# Shaping a nanobody against a CdiI immunity protein

The target is a CdiI immunity protein domain-containing protein from Gammaproteobacteria: MSGFESFVVDAQQCAALFRLGRDVEAGLAMIELIDEMHPRLDSTPRESQQQWAFLLGEMFACQEAQNWLALADYLEYELVEILTDNLSL

The starting nanobody (VHH) is: EVQLVESGGGLVQPGRSLTLSCAASGSTISGKLMGWYRQAPGKQRELVAAIQYESTYYADSVKGRFTISRDNAKNSIYLQMNSLRPEDTALYYCARLSWESPRLVYWGQGTQVTVSS

Modelled complex:
């Protein structure tokens, strides 16, 4: 499984944890995912890097508002979209 | 720049207690996912406990014996370690896990806990 394919699976699993109300566990998994993704993002197109930066800001706002379901939506849909756009990289 | 400074480690006998402290500077810990990790010689670093807002998580190996807490006014987290065992011997690290760009994780330098007779 390529690195970006495994990130898609991880993002979906993390979103599932948030939807189950296991928010600390989900947050830990999300941080690990983002930390593993971060060095790989420099090799993606500039458009993807801009989308990633915007997404991180939106996810942070969800955390600050304790809006865990919105955060799960970002993980399951917006993050997965960026990852799938870069699967061949 | 965010800095984390751990304290409270030491040499203790099995069954005794210790309280670890982690003082943060350079940014508030309020709302941040904060955690205690430990690394024993020859082993990988492992999560011990984590806290965000009022929610906590504990590794199975410490559940019921360790308690994580947060004091936002002192910008600090704590780890109360009760009923210590030799297998709790490790270097204990405080971590701030946040998705503030560009750095997602900040680590302290660690404080040593040694449990032996």
């Amino acid at each position: 499984m390529s690195g970006f394919e495994s990130f898609v699976v991880d993002a979906q699993q993390c979103a599932a944890l948030f939807r189950l109300g296991r928010d600390v566990e989900a947050g830990l998994a999300m941080i690990e995912l983002i930390d593993e993704m971060h060095p790989r993002l420099d090799s993606t197109p500039r458009e993807s890097q801009q989308q990633w930066a915007f997404l991180l800001g939106e996810m942070f706002a969800c955390q600050e508002a304790q809006n865990w379901l919105a955060l799960a939506d970002y993980l399951e849909y917006e993050l997965v979209e960026i990852l799938t756009d870069n699967l061949s990289l | 720049e965010v800095q984390l400074v751990e304290s409270g480690g030491g040499l203790v006998q099995p069954g005794r207690s210790l309280t670890l402290s982690c003082a943060a500077s350079g940014s508030t810990i309020s709302g941040k996912l904060m955690g205690w990790y430990r690394q024993a010689p020859g082993k990988q670093r492992e999560l011990v406990a984590a806290i965000q807002y009022e929610s906590t998580y504990y590794a199975d190996s410490v559940k019921g014996r360790f308690t994580i807490s947060r004091d936002n006014a002192k910008n600090s987290i704590y780890l109360q370690m009760n009923s210590l065992r030799p297998e709790d011997t490790a270097l204990y690290y405080c971590a701030r896990l946040s998705w503030e760009s560009p750095r997602l994780v900040y680590w302290g330098q660690g404080t040593q806990v040694t449990v032996s007779s």

The site is mostly helical. Target residues V24, L28, I31, I34 and F60 offer a hydrophobic surface, accompanied by polar Q63 and Q66 and acidic D23, E25 and E64. Numbering is sequential along each chain and follows no antibody scheme.

All structures and outcomes here are computed predictions, untested by experiment. Each variant is built on and compared with the reference, meaning the best design so far.

## CDR2 and CDR3 along the helices

Our calculations indicate that Y57→G disfavors complex formation. In the reference, this CDR2 tyrosine rests against target V24 and E25. Glycine has no side chain to supply that packing, and the variant cannot be placed reliably on the target.

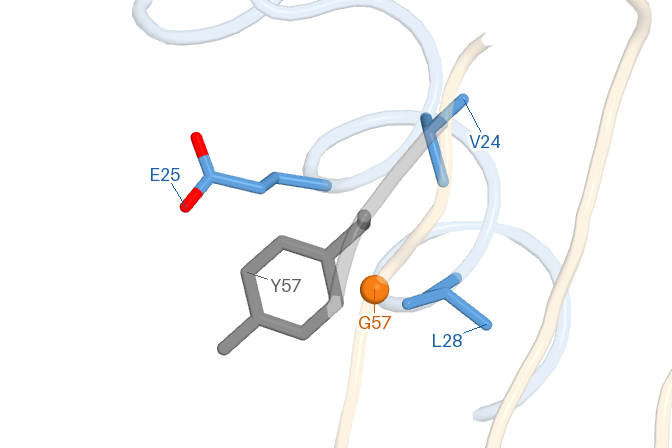
Y57→G near target V24, E25 and L28, with the old side chain in gray, the new in orange and target residues in blue. Here and below, any dashes link polar atoms that lie close in one sampled model; the discussion ignores those that don't recur across predictions.

Swapped into the reference, Q52→T is predicted to impair binding. The CDR2 glutamine hydrogen-bonds to target Q63. Threonine is also polar but may be too short to reach, although its position is uncertain.

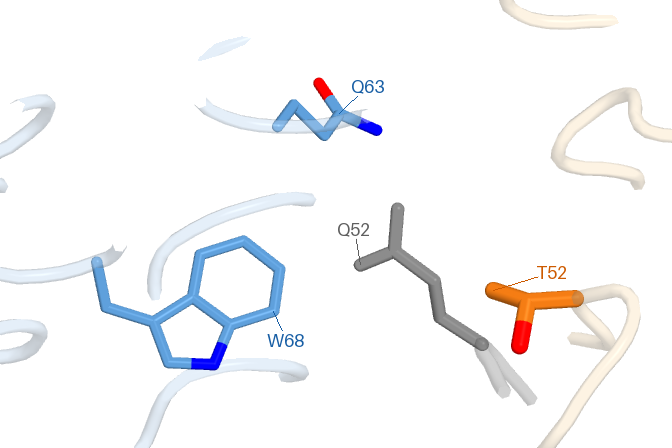
Q52→T beside target Q63 and W68.

If L97→I is tested, it should come out behind the reference. This CDR3 leucine lies against target I31, and no dependable arrangement emerges for isoleucine. The two are similarly hydrophobic, so branching closer to the backbone may spoil the fit.

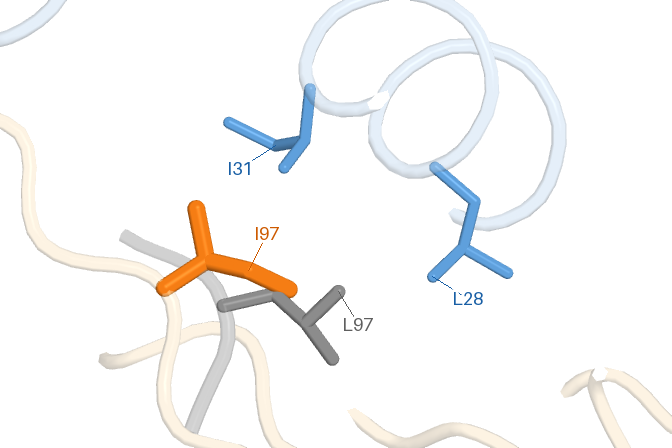
L97→I near target L28 and I31.

The computed effect of Y53→R + Y57→F + L104→F on binding is unfavorable. Binder Y53 hydrogen-bonds to the backbone of target Q63 and touches Q66 and W68, while binder Y57 and L104 meet the target at V24/E25 and I34, respectively. The new geometry is unclear, and no single mutation can be blamed.

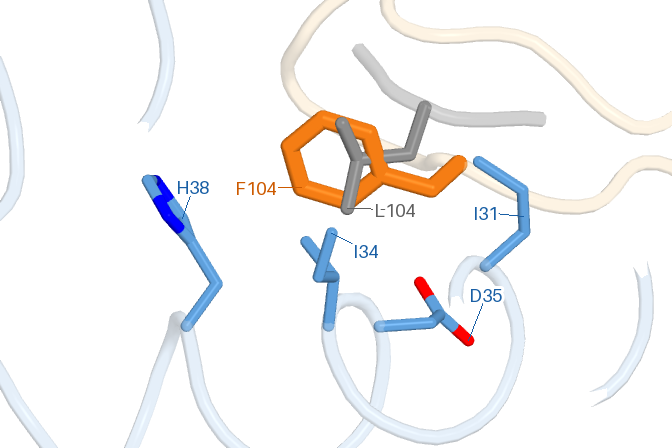
L104→F among target I31, I34, D35 and H38.

Calculations suggest that Q52→V works against complex formation. Valine's side chain cannot replace the hydrogen bond to target Q63. That is a plausible cause, though the variant's contacts remain unresolved.

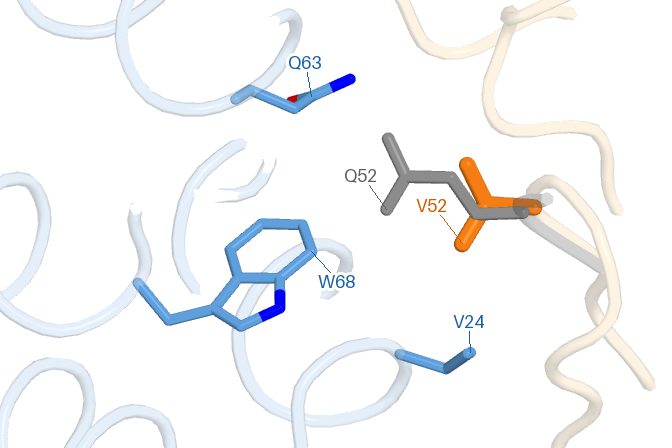
Q52→V with target V24, Q63 and W68.

Introduced into the reference, S55→M is expected to weaken binding sharply. The small CDR2 serine only grazes target D23 and V24. Methionine has no clear placement, but a long nonpolar chain may be a poor neighbor for the aspartate.

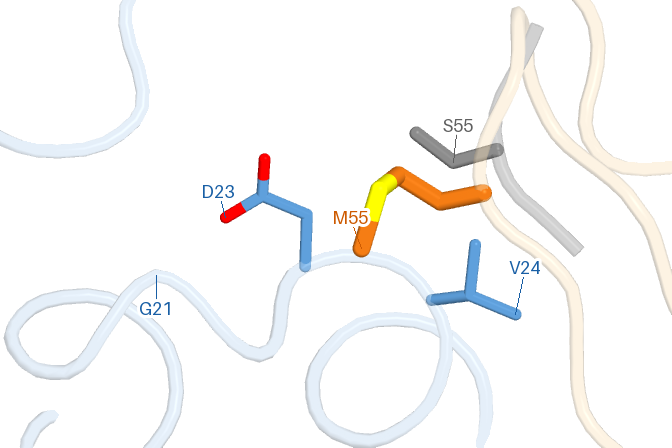
S55→M near target G21, D23 and V24.

## CDR1 and CDR3 on the hydrophobic surface

If tested, L33→Q should fall far behind the reference. This CDR1 leucine covers target G27 and L28, where the glycine leaves room for close approach. Burying a polar amide there is probably costly, though the modelled complex is too uncertain to show it.

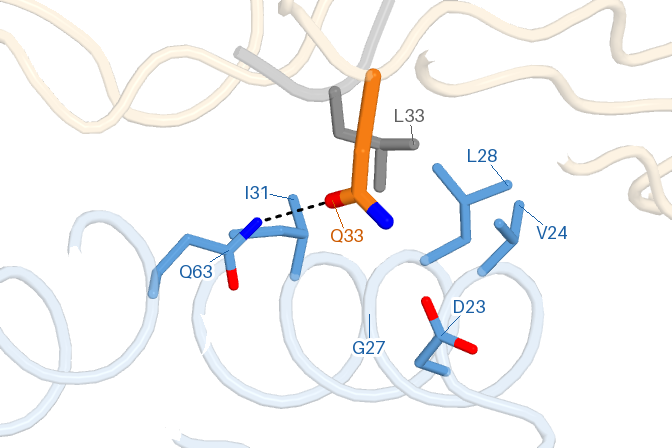
L33→Q facing target G27, L28 and I31.

The predicted effect of W99→N on binding is favorable, and this variant becomes the reference. The CDR3 tryptophan contacts target M30, I31, M59, F60, Q63 and L71, whereas asparagine keeps only F60. Elsewhere, binder K32 now meets target E64, and binder Q52 and Y53 gain hydrogen bonds to the backbones of target Q63 and E64, respectively. Binder Y53 also leaves target W68. Removing the bulky ring may let the other loops settle better, so a residue with many contacts is not necessarily the best choice.

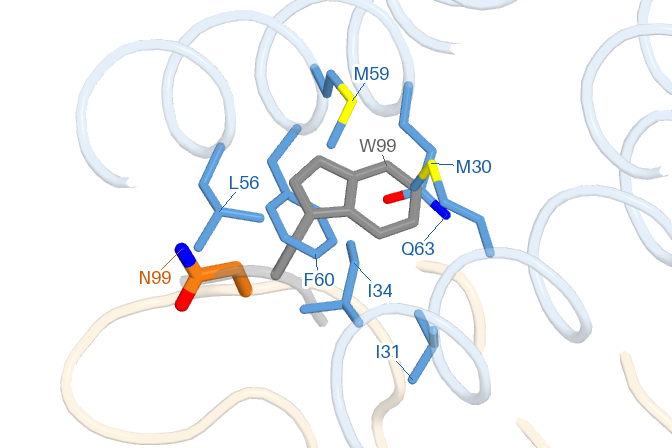
W99→N among target M30, I31, M59, F60 and Q63.

## CDR1 and CDR2 around target G27 and E64

Our calculations show Y53→S disfavoring the complex. Tyrosine hydrogen-bonds to the backbone of target E64 and leans on Q66, while serine offers only a hydrogen bond to Q66. That bond apparently does not repay what is lost.

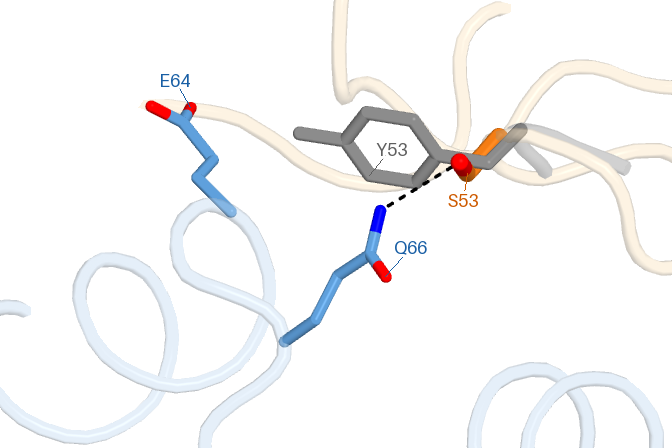
Y53→S beside target E64 and Q66.

Placed in the reference, S55→Y greatly impairs predicted binding. Serine makes only glancing contact with target D23 and V24, and the variant has no trustworthy binding geometry. A rigid ring may be hard to accommodate here.

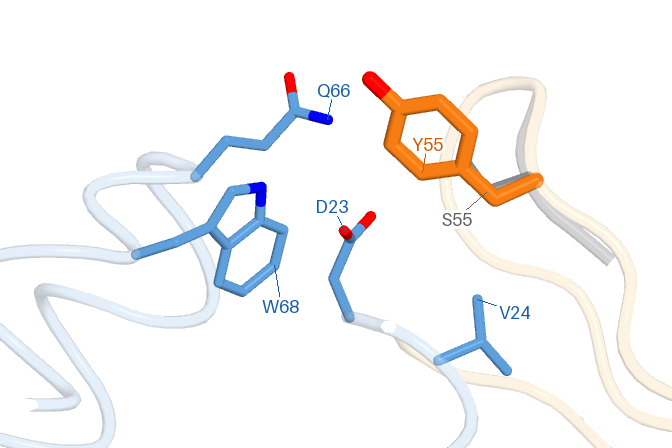
S55→Y, overlaid on the earlier design's pose, near target D23, V24, Q66 and W68.

In a test, L33→V should trail the reference by a wide margin. Valine stays hydrophobic but may not reach target G27 and L28 as leucine does. Its contacts cannot be assigned, yet the result suggests that shape matters alongside hydrophobicity.

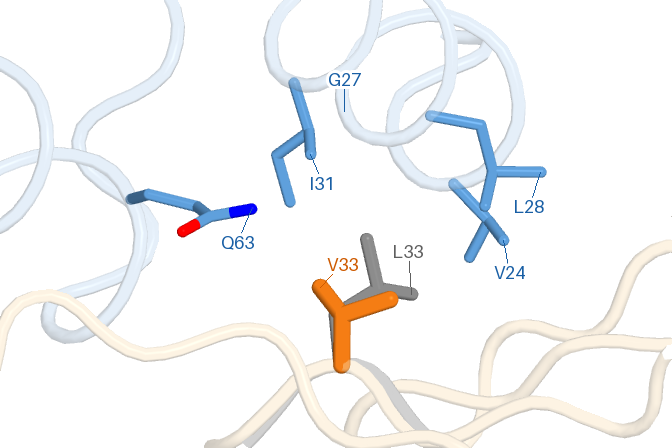
L33→V, overlaid on the earlier design's pose, near target G27, L28 and I31.

For Q52→L, the modelled effect on binding is strongly unfavorable. Glutamine now bonds to the backbone of target Q63, which leucine's side chain cannot do. No reliable complex emerges, but together with threonine and valine, this points to a need for both reach and polarity.

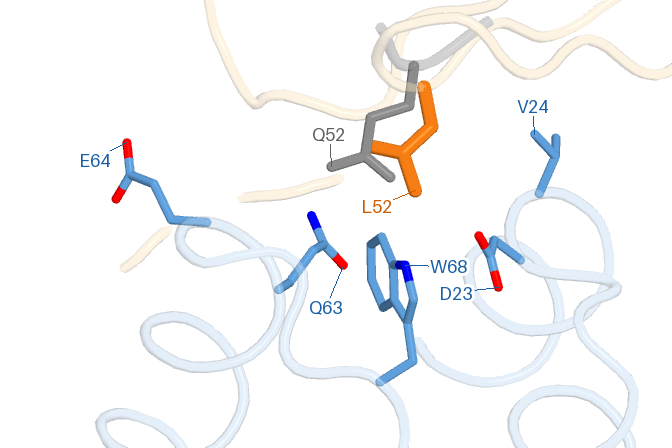
Q52→L near target Q63, E64 and W68.

Calculations indicate that K32→Y + L33→P + S55→T strongly disfavors complex formation. The mutations remove a salt bridge to target E64, replace the leucine over G27 and L28, and alter the light contact with D23 and V24. Proline may also distort CDR1, but the structure is uncertain and the effects cannot be separated.

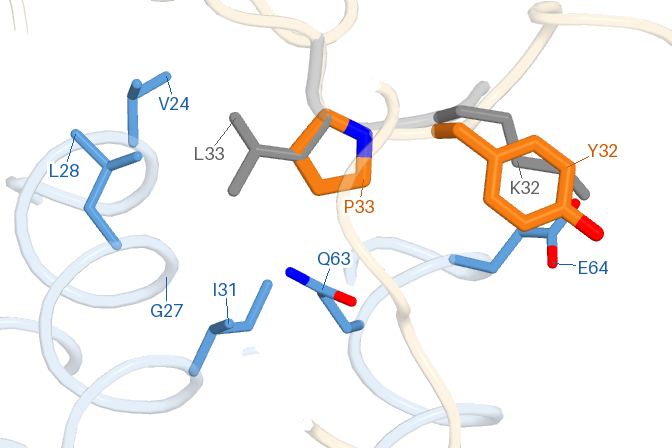
K32→Y + L33→P, overlaid on the earlier design's pose, near target G27, L28 and E64.

## The target's F60 and D23 surfaces

Swapped into the reference, N99→Y boosts predicted binding and is carried forward. Tyrosine keeps the contact with target F60 and extends to L56. Binder L104 also gains target I31, while binder L33 loses target L28. The ring plausibly covers more hydrophobic surface than asparagine without the full bulk of tryptophan.

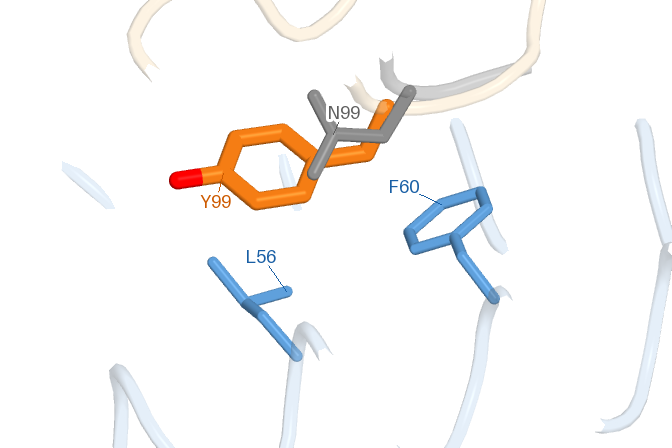
N99→Y beside target L56 and F60.

If S55→R + L97→F + P102→G is tested, it should come out ahead, and all three mutations enter the reference. Where serine barely reaches the target, arginine lies against D23, forms a salt bridge with it and hydrogen-bonds to the G21 backbone. Binder F97 retains leucine's contact with target I31, which binder L104 loses. Position 102 has no steady target contact before or after. Charge pairing is an attractive explanation, but no variant isolates it.

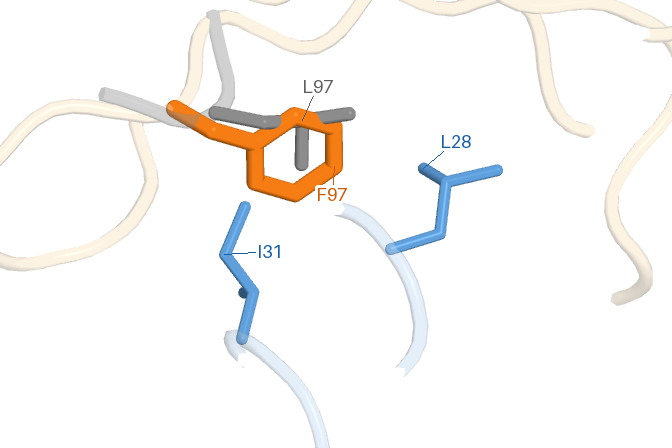
L97→F near target L28 and I31.

The computed effect of Y99→G on binding is strongly unfavorable. In this reference, tyrosine spans target L56, G57 and F60, whereas glycine scarcely brushes F60. The mutation probably uncovers that patch and may also loosen CDR3.

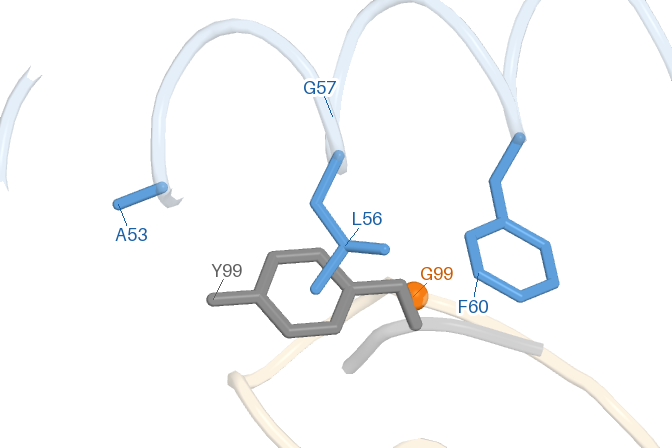
Y99→G facing target A53, L56, G57 and F60.

## CDR2 against target V24, E25 and L28

Our calculations indicate that Y53→G + Y57→N + S98→V greatly disfavors the complex. Binder G53 loses the tyrosine's backbone hydrogen bond to target E64 and its packing on E64 and Q66. Binder N57 keeps target V24 and L28 but loses E25, while position 98 still only skims F60 and E64. Binder Q52 gains target W68, but binder E100 approaches the like-charged target E64. Lost packing and repulsion may both contribute, with no one mutation singled out.

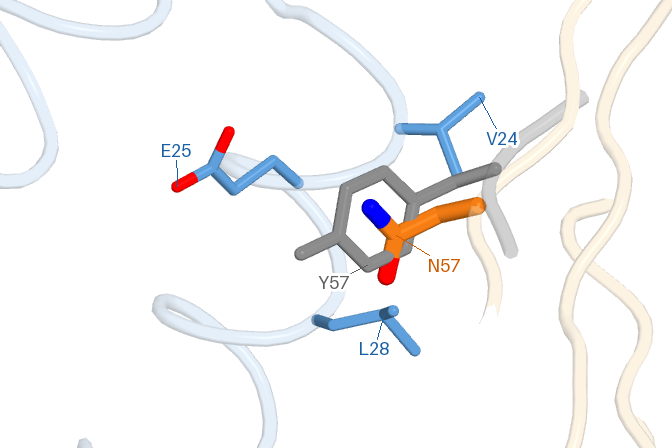
Y57→N beside target V24, E25 and L28.

Introduced alone, Y57→D is predicted to impair binding. Tyrosine covers target V24, E25 and L28, while aspartate retains only V24, although binder F97 picks up L28. A short acidic side chain probably suits neither the hydrophobic surface nor the nearby glutamate.

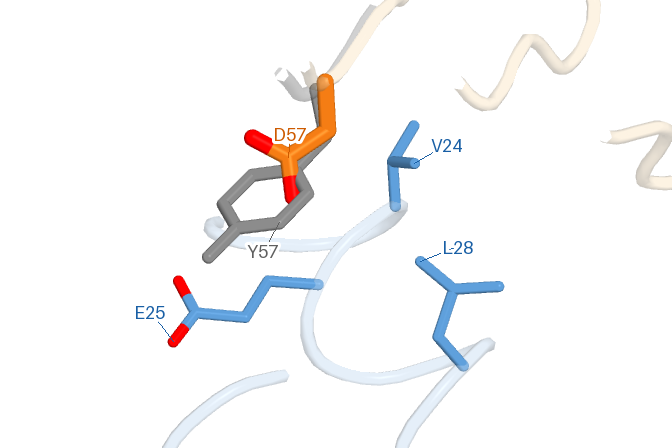
Y57→D beside target V24, E25 and L28.

## The whole interface

The best design overall carries S55→R + L97→F + W99→Y + P102→G relative to the start. It ranks far above the starting nanobody, and its interface is predicted with moderate confidence.

Its sequence is: EVQLVESGGGLVQPGRSLTLSCAASGSTISGKLMGWYRQAPGKQRELVAAIQYERTYYADSVKGRFTISRDNAKNSIYLQMNSLRPEDTALYYCARFSYESGRLVYWGQGTQVTVSS

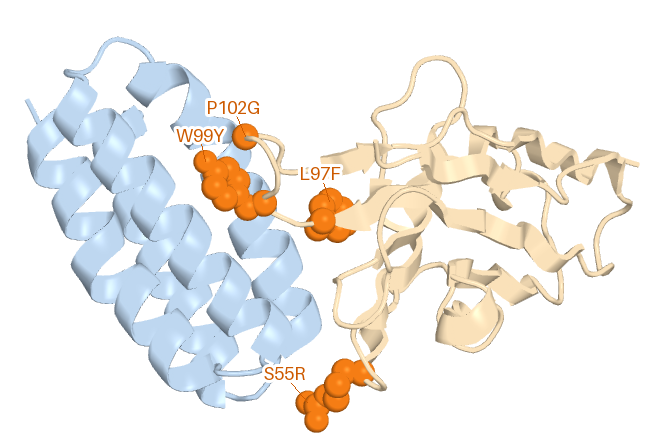
The final complex, with the target in pale blue, the binder in pale orange and side chains that differ from the start as orange spheres.

The predictions favor well-fitted hydrophobic and aromatic side chains on the helices. Binder L33 covers target G27 and L28, with binder L47 and A50 also meeting L28. Tyrosine is favored at binder position 57, over target V24, E25 and L28, and at 99, over L56, G57 and F60. Binder F97 and L104 extend the packing to target I31 and I34.

Around this surface, the predictions favor polar groups with enough reach. Binder Q52 and Y53 bond to the target backbone at Q63 and E64, while binder K32 and R55 pair with target E64 and D23. The support for K32, R55, F97, G102 and L104 comes only from combined mutations.

The predictions argue against shortening binder positions 33, 53 or 57, making 33 polar, or giving up the amide at 52. They also disfavor methionine or tyrosine at 55, aspartate at 57, isoleucine at 97, and either extreme of size, tryptophan or glycine, at 99.